Interviewer: An exposed loop leucine, with arginines nearby, marks this site on a pyridoxamine 5'-phosphate oxidase N-terminal domain-containing protein from Actinomycetota.

The target reads: MMALDVDDLSDEVLEFLRERHLATLTTLRTDGSPHVVAVGFSYDPDAKVARVITWATSQKAVNAGRMAAAGQRAAVSQVDGGRWLTLEGRVRLVTDPEQVRPGIEGYARRYREPKERDDRAVVEIDVDKILGRG

The starting minibinder, 78 residues long, reads: HDTKEEKKEKKELREKLEDALINAIENEKAQDHPIVMGALHLLQFYGKKLSAEFLRFLISALKKLKKEIDEAEKKAAQ

Computed backbone of the complex, before any changes:
Amino acid sequence: MMALDVDDLSDEVLEFLRERHLATLTTLRTDGSPHVVAVGFSYDPDAKVARVITWATSQKAVNAGRMAAAGQRAAVSQVDGGRWLTLEGRVRLVTDPEQVRPGIEGYARRYREPKERDDRAVVEIDVDKILGRG
Amino acid sequence: HDTKEEKKEKKELREKLEDALINAIENEKAQDHPIVMGALHLLQFYGKKLSAEFLRFLISALKKLKKEIDEAEKKAAQ
């Protein structure tokens, strides 16, 4: 297993993170068991933030909000055959329109214009560890 | 061995499968559905190895799921 340098990602890894790949997000339920669901996400390598758009009442959003208060860590993982990356770090939930906009924009750049929602939320991971092979 | 035309068709089908998955994950009742999670994992681990026939099957299954969810939501709004 290879830990990558989050401050010096290769062009191949950066391109893999820009390519259109769906992923899984792992958060924790109240009882500590894992909740794993299909997501799209975007990664900002300058800010080192992974962003998963969602809505405020989703299970992943509720989990992220609670986990943030406990200083807990989440993960998002993408796989394409022999290439894979897992991005890990402390998680938070943002719901303010100005704070959700970067996630909406990142999703649109990588996937497509997201559905408009009055209850938009974004799960953000402050990425301090990346595992994989791009 | 796939021809150039067959590789192009499969690539287009994988993109359509991704679109169907995106449609599903934008819905609360679908995002962790076994068909959605199964299709995602098959695409992730076996994507280029999946036959065109199987890709069409997965796309159809996801579209059927979305139609069922949309119909249920429409009835709930009546």
């Amino acid at each position: 297993m290879m830990a990558l340098d989050v401050d010096d990602l290769s062009d191949e890894v950066l391109e893999f993170l820009r390519e259109r790949h769906l992923a899984t997000l792992t958060t924790l339920r109240t009882d500590g068991s894992p909740h794993v669901v299909a997501v799209g996400f975007s990664y900002d390598p300058d800010a080192k933030v992974a962003r998963v758009i969602t809505w405020a009442t989703s299970q992943k959003a509720v989990n992220a909000g609670r986990m943030a208060a406990a200083g807990q860590r989440a993960a998002v993982s993408q796989v394409d055959g022999g290439r894979w990356l897992t991005l890990e770090g402390r998680v938070r939930l943002v719901t303010d329109p100005e704070q959700v906009r970067p996630g909406i924009e990142g999703y649109a750049r990588r996937y497509r214009e997201p559905k408009e929602r009055d209850d938009r939320a974004v799960v953000e991971i402050d990425v301090d560890k990346i595992l994989g092979r791009g | 061995h796939d021809t150039k035309e067959e590789k192009k068709e499969k690539k287009e089908l994988r993109e359509k499968l991704e679109d169907a998955l995106i449609n599903a994950i934008e819905n609360e009742k679908a995002q962790d559905h076994p068909i959605v999670m199964g299709a995602l994992h098959l695409l992730q681990f076996y994507g280029k190895k999946l036959s065109a026939e199987f890709l069409r099957f997965l796309i159809s299954a996801l579209k059927k799921l979305k139609k069922e969810i949309d119909e249920a939501e429409k009835k709930a709004a009546q």

How do they meet?

Designer: Every structure and outcome here is computed rather than measured. That leucine is the target's Leu22, and the binder surrounds it with Leu21, Ile22 and Ile25 from helix 1 and Leu40 from helix 2. Polar side chains on helix 1 reach the target's Arg20 and Arg112, while the loop between the helices lies along its Val37 and Trp55. Each variant is made from and compared with the reference, meaning the best design so far.

Interviewer: What does Asp32Phe do in the binder's loop?

Designer: It underperforms the starting design in silico. The aspartate rests against the target's Val37, whereas the phenylalanine lies against its His35 instead. The new ring contact apparently does not make up for what the small, charged residue provides.

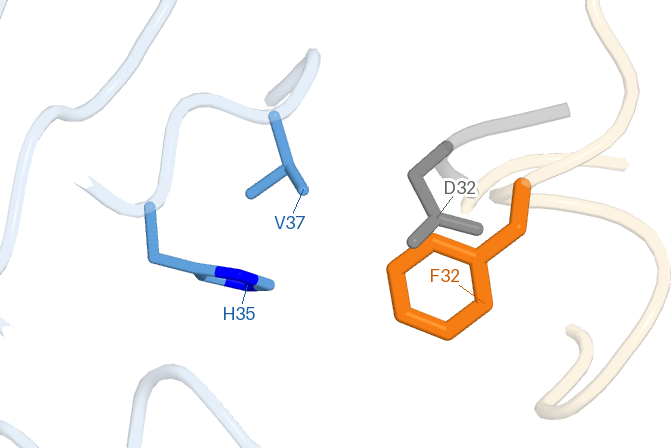
Asp32Phe, with the old side chain in gray, the new one in orange and the target's His35 and Val37 in blue. The close-ups each come from a single predicted structure, whose polar contacts are dashed; only those that persist from model to model count as bonds in the text.

Interviewer: How about Ile25Phe with Glu26Tyr, in helix 1?

Designer: The pair is inferior by the score. Phe25 keeps the isoleucine's partners, target Leu22, Ala38 and Val39. Tyr26 leans on target Ile53 and Tyr107, but gives up the glutamate's hydrogen bond to Tyr107 and salt bridge to Arg112. Either the lost polar contacts or the added bulk could be responsible.

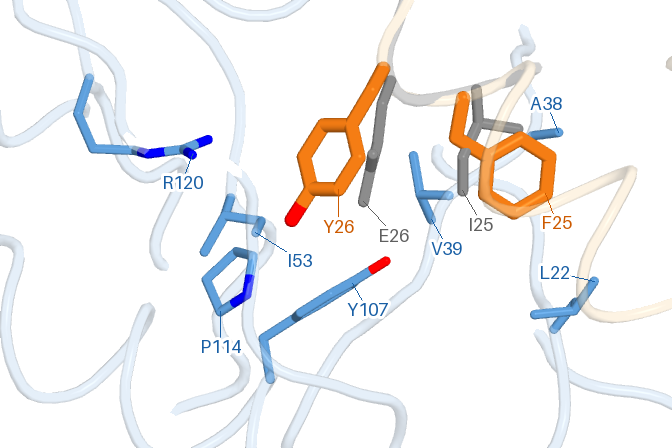
Ile25Phe and Glu26Tyr, with target Leu22, Ala38, Val39, Ile53 and Tyr107.

Interviewer: And Asn27Leu in the loop, with Leu40Asp in helix 2?

Designer: That variant underperforms badly in silico. In the reference, Asn27 only grazes target Trp55, while Leu40 sits against target Leu22 and Ala38. The variant cannot be placed reliably, so its contacts are unknown. Burying a charge on a nonpolar patch is a plausible cause, though the edits are not separated.

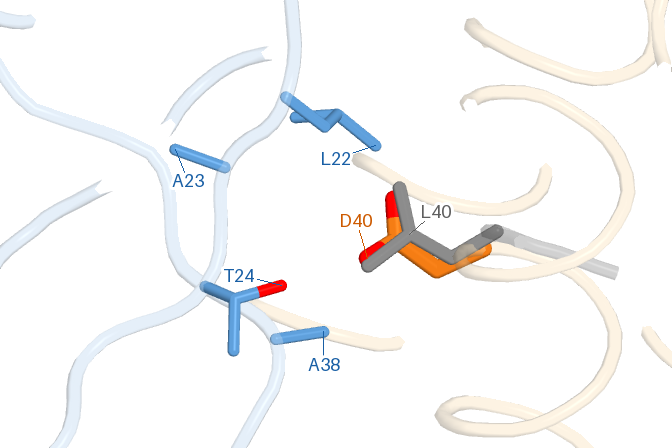
Leu40Asp, with target Leu22, Ala23, Thr24 and Ala38.

Interviewer: What comes of Ile22Glu and Ile25Val in helix 1?

Designer: By the score, the result is inferior. Glu22 retains the contacts with target Leu22, Tyr111 and Arg112 and adds salt bridges to Arg20 and Arg112, while the binder's Glu26 switches from Arg112 to target Arg120. The shorter Val25 keeps target Ala38 and Val39 but loses Leu22. The new charge pairs may not repay the thinner nonpolar cover.

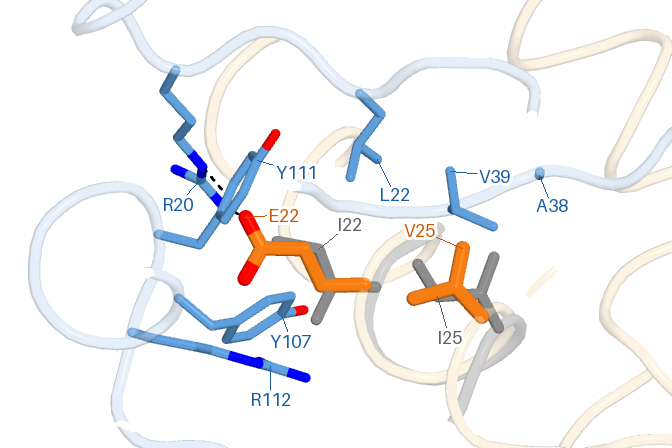
Ile22Glu and Ile25Val, with target Arg20, Leu22, Ala38, Val39, Tyr111 and Arg112.

Interviewer: At the same positions, what about Ile22Trp with Ile25Phe?

Designer: This pair is far inferior by the score. The isoleucines share target Leu22 and extend toward Tyr111 and Val39 respectively, but with the aromatic replacements no dependable arrangement emerges. The rings may be too large for helix 1 to settle against the target.

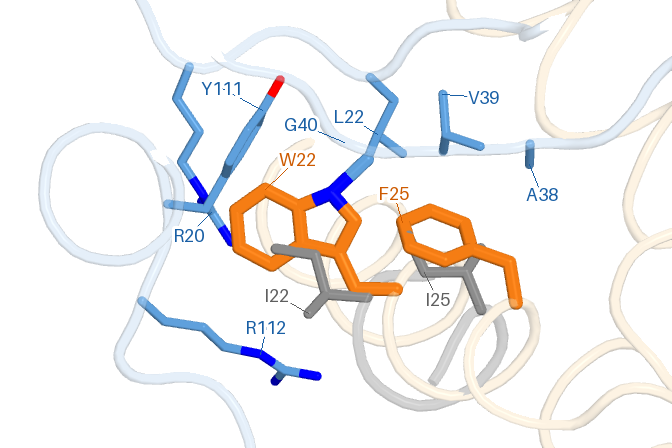
Ile22Trp and Ile25Phe, with target Leu22, Ala38, Val39, Tyr111 and Arg112.

Interviewer: How does Asn27Glu fare in the loop?

Designer: It is about level with the reference and is not kept. A marginal contact with target Trp55 gives way to a salt bridge with target Lys115. Exposed charge pairs compete with water, which may explain why this one brings no clear gain.

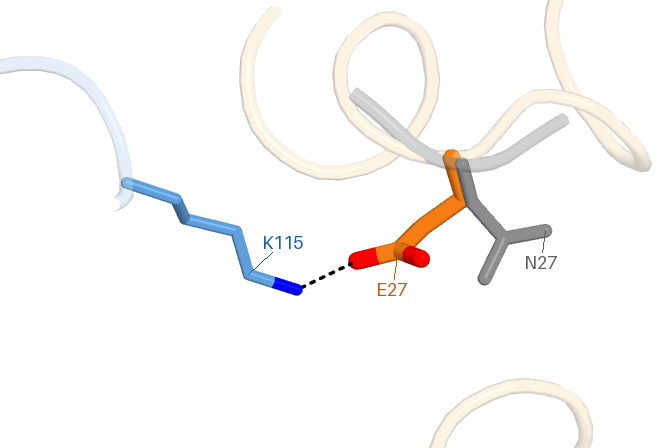
Asn27Glu, with target Lys115.

Interviewer: And Asp32Pro, further along that loop?

Designer: In silico, it underperforms. Proline loses the aspartate's contact with target Val37 and finds no stable partner, and the binder's Gln31 loses its hydrogen bond to target Lys60. Binder Glu28 and Met37 gain target Arg117 and Thr24 respectively, which suggests that proline's constrained backbone rearranges the loop at a net cost.

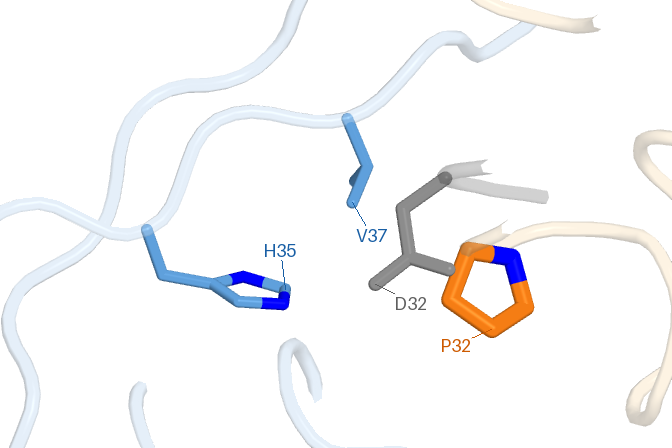
Asp32Pro, with target His35 and Val37.

Interviewer: What does Gln44Tyr do in helix 2?

Designer: The score is essentially unchanged, so glutamine stays. Both residues touch target Val79 and form a backbone hydrogen bond with Gly81. Tyrosine also reaches target His21 and Leu22, hydrogen bonding to the latter's backbone. Elsewhere, binder Glu18 and Ile22 gain packing against target Arg20, but Ile22, Met37 and Leu40 lose target Tyr111, Val37 and Ala38 respectively. Gains and losses seem to cancel.

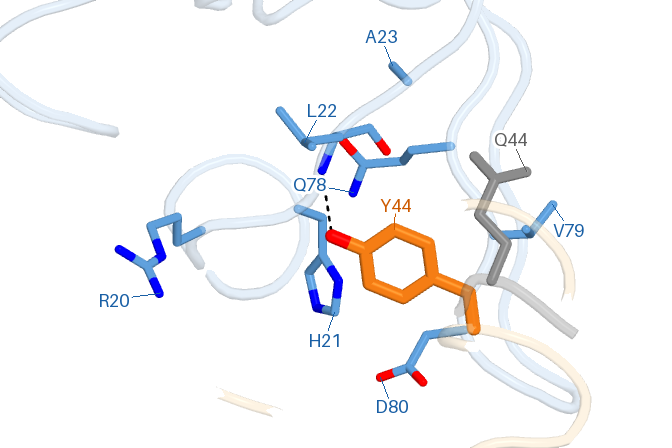
Gln44Tyr, with target Arg20, His21, Leu22 and Val79.

Interviewer: What about Leu21Trp together with Ile25Trp, in helix 1?

Designer: They underperform by a wide margin in silico. Both original side chains touch target Leu22, and Ile25 also meets Ala38 and Val39. The variant has no trustworthy docked position. Crowding around the target's leucine is a reasonable inference, but neither tryptophan can be singled out.

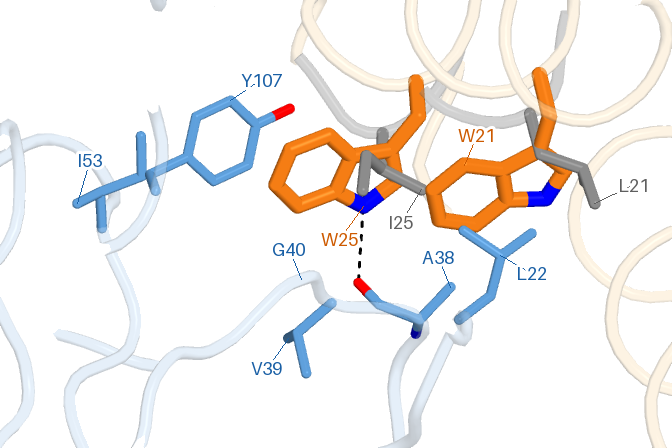
Leu21Trp and Ile25Trp, with target Leu22, Ala38, Val39, Ile53 and Tyr107.

Interviewer: How does the loop respond to Glu28Ile?

Designer: The variant roughly ties with the reference and is set aside. Isoleucine lies against target Trp55 as glutamate does, and the binder's Gln31 now touches that ring too. A more hydrophobic side chain here appears to offer little extra.

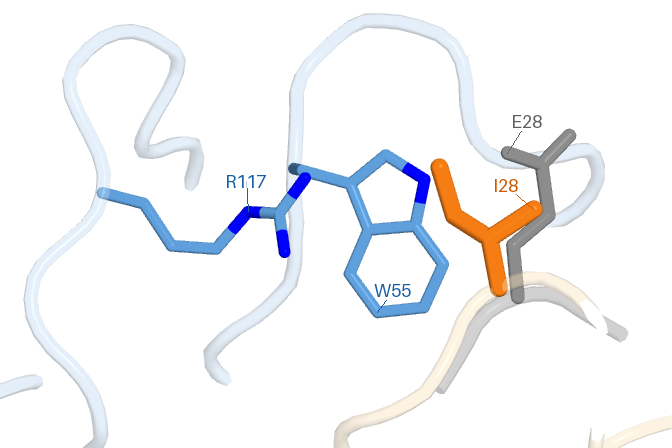
Glu28Ile, with target Trp55 and Arg117.

Interviewer: And Glu26Asp in helix 1?

Designer: It performs about the same in silico, so Glu26 remains. The shorter acid preserves the salt bridge with target Arg112 but loses the hydrogen bond to target Tyr107. That suggests the hydrogen bond is dispensable while the charge pair holds.

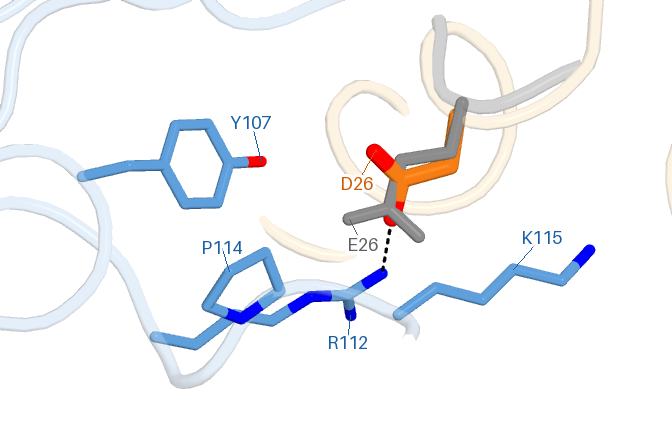
Glu26Asp, with target Tyr107, Arg112, Pro114 and Lys115.

Interviewer: What happens with Ile22Val alone?

Designer: Valine is inferior by the score. It still meets target Leu22 and Arg112 but, being a carbon smaller, no longer reaches Tyr111. The isoleucine's extra reach probably helps fill the space between those residues.

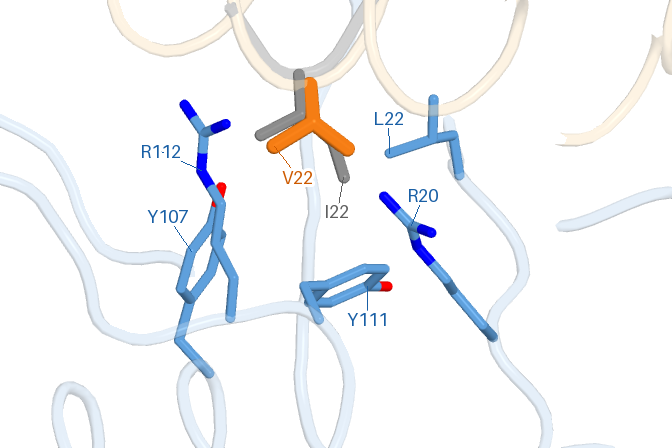
Ile22Val, with target Leu22, Tyr111 and Arg112.

Interviewer: And Ile22Trp alone?

Designer: It underperforms severely in silico. Tryptophan keeps target Leu22, Tyr111 and Arg112 and adds Arg20 and Tyr107, so the contacts alone do not explain the drop. Taken with valine, it suggests that this position needs a particular size and shape.

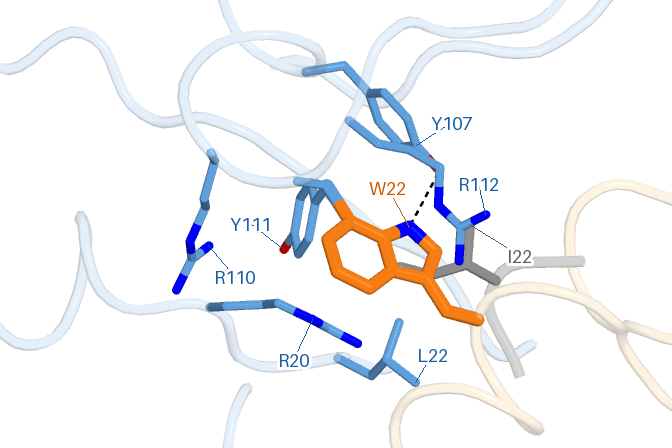
Ile22Trp, with target Arg20, Leu22, Tyr107, Tyr111 and Arg112.

Interviewer: How does Gln31Thr fare in the loop?

Designer: It outperforms the starting design in silico and becomes the reference. Glutamine touches target Val37 and hydrogen bonds to Lys60, whereas threonine settles against Trp55. The binder's Glu28 gains packing and a salt bridge with target Arg117, though it also nears the like-charged Asp119, and binder Met37 loses target Ala38. The compact residue may let the loop sit more favorably overall.

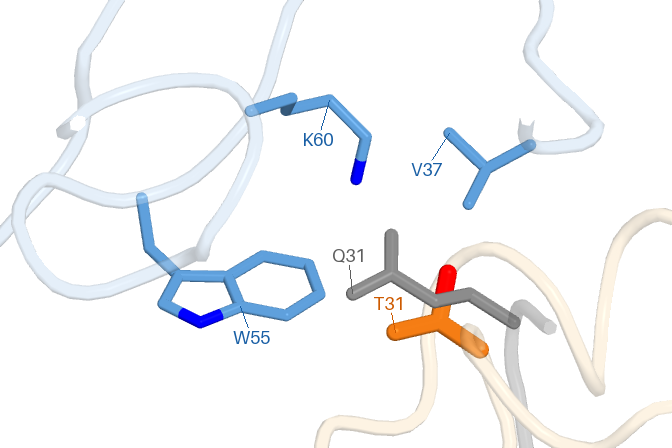
Gln31Thr, with target Val37, Trp55 and Lys60.

Interviewer: With Thr31 carried forward, what does Ile25Leu do in helix 1?

Designer: That variant is inferior by the score. Leucine keeps target Ala38 and Val39 but loses Leu22. Binder Glu26 trades its bond to target Tyr107 for contact with Lys115, and Glu28 loses target Arg117, although Met37 regains Ala38. Since leucine and isoleucine are isomers, the position of the branch probably matters.

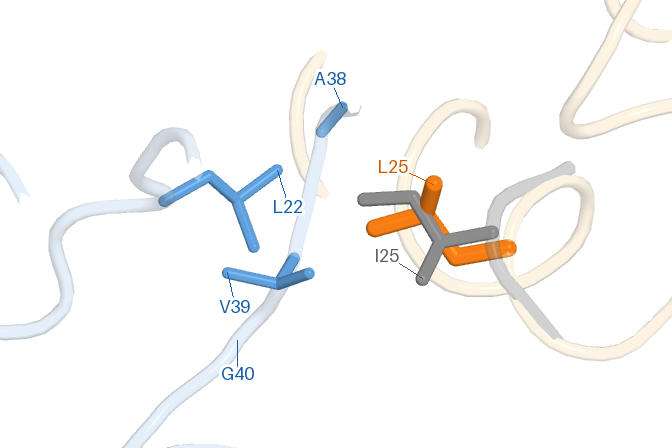
Ile25Leu, with target Leu22, Ala38, Val39 and Gly40.

Interviewer: What about Asn23Asp in helix 1 with Phe45Asn in helix 2?

Designer: Together they are superior by the score, and both join the reference. Asp23 turns a hydrogen bond with target Arg112 into a salt bridge. Asn45 only brushes target Val79, where phenylalanine rests against it, and binder Met37 recovers target Ala38. Better charge pairing is an appealing explanation, but neither edit is tested alone.

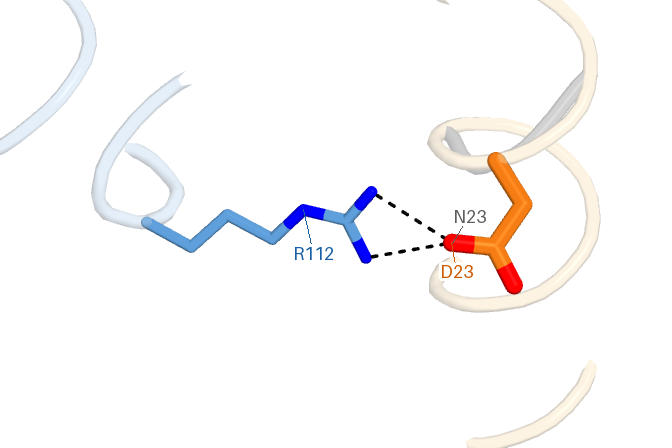
Asn23Asp, with target Arg112.

Interviewer: And Asp19Met with Glu26Pro, both in helix 1?

Designer: In silico, the pair greatly underperforms. It removes the acids that pair with target Arg20 and Arg112, along with the hydrogen bond to Tyr107, and the binder's placement becomes uncertain. Proline also lacks the backbone hydrogen that a helix uses, so lost charge, distortion or both may contribute.

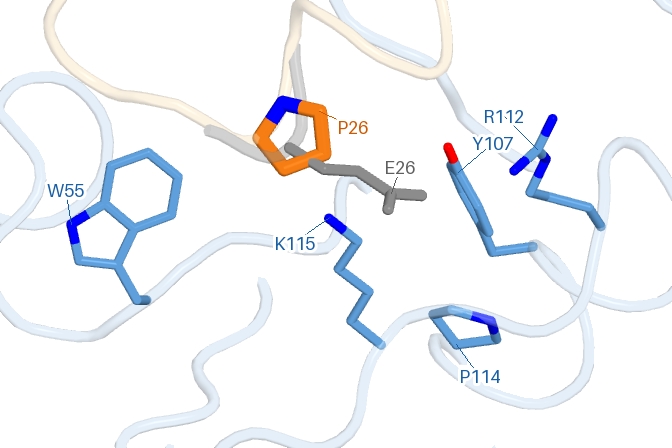
Glu26Pro, with target Trp55, Tyr107, Arg112 and Lys115.

Interviewer: What does Thr31Phe do in the loop?

Designer: Phenylalanine proves inferior by the score. It keeps threonine's contact with target Trp55 and adds Val37, while binder Met37 loses target Ala38. That same loss accompanies the favorable Gln31Thr, so it is a weak explanation. A preference for a compact side chain fits glutamine, threonine and phenylalanine alike.

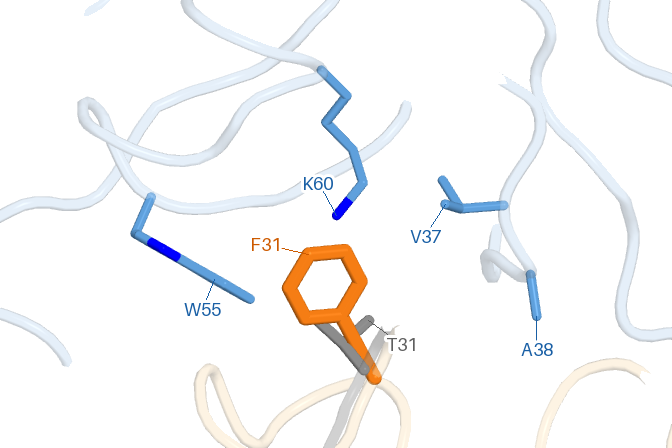
Thr31Phe, with target Val37, Ala38, Trp55 and Lys60.

Interviewer: How about Glu18Leu in helix 1?

Designer: It outperforms the reference by a large margin in silico and is kept. Glutamate forms a salt bridge with target Arg20, whereas leucine nestles against both Arg20 and Leu22, and the binder's Glu15 takes up the charge pairing. In the loop, Asn27 gains target Trp55 as Thr31 leaves it, and Glu28 exchanges its salt bridge with target Arg117 for a hydrogen bond to Thr54. Binder Glu26 loses its bond to target Tyr107. The gain plausibly comes from covering more of the target's leucine while Arg20 stays paired.

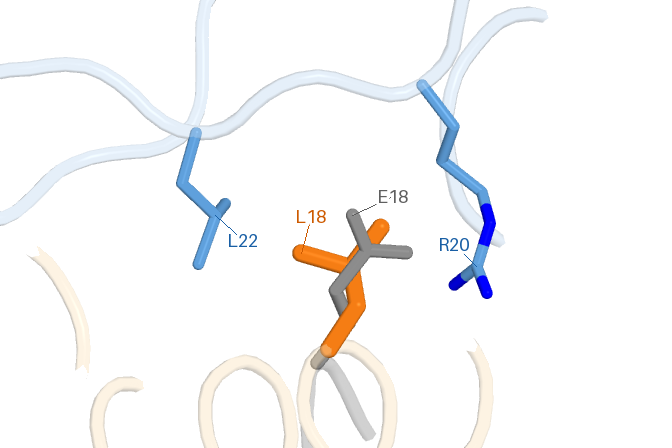
Glu18Leu, with target Arg20 and Leu22.

Interviewer: Which design comes out best overall?

Designer: The one carrying Glu18Leu, Asn23Asp, Gln31Thr and Phe45Asn. It is far superior to the start by the score, and its interface is predicted with confidence.

Its sequence is: HDTKEEKKEKKELREKLLDALIDAIENEKATDHPIVMGALHLLQNYGKKLSAEFLRFLISALKKLKKEIDEAEKKAAQ

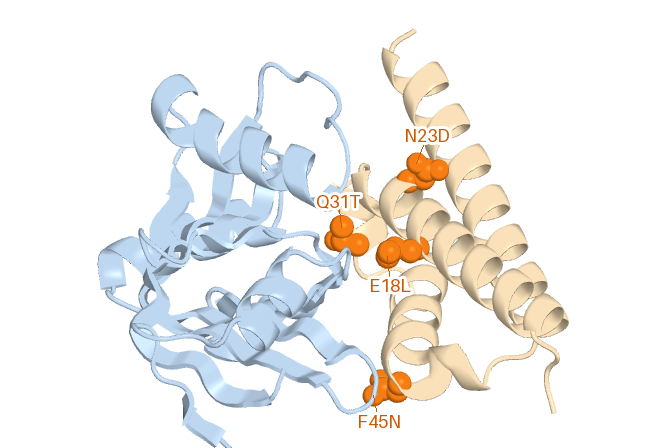
The final complex, with the target pale blue, the binder pale orange and the side chains that differ from the start as orange spheres.

Interviewer: So what does this target want from a binder?

Designer: The predictions favor medium-sized aliphatic side chains around the target's Leu22, supplied by binder Leu18, Leu21, Ile22 and Ile25. Binder Met37 and Leu40 extend that nonpolar surface over target Val37 and Ala38. At its rim they favor acids, with binder Glu15 and Asp19 facing target Arg20, and Asp23 and either acid at position 26 facing Arg112.

In the binder's loop, they favor a compact threonine at 31 and keeping aspartate at 32. In the final model, Thr31 hydrogen bonds backbone to backbone with target Ala38, Asn27 and Glu28 lie against target Trp55, and Glu28 pairs with target Lys60. On helix 2, Gln44 bonds to the target's backbone at Leu22 and Gly81.

They disfavor shrinking or enlarging the binder's Ile22, moving the branch of Ile25, and putting phenylalanine at 31 or 32 or proline at 32. Aromatics at 21, 25 or 26, a charge at 40 and proline at 26 also look worth avoiding, though that evidence comes only from paired edits. Around the target's leucine, a close fit is predicted to count for more than added bulk.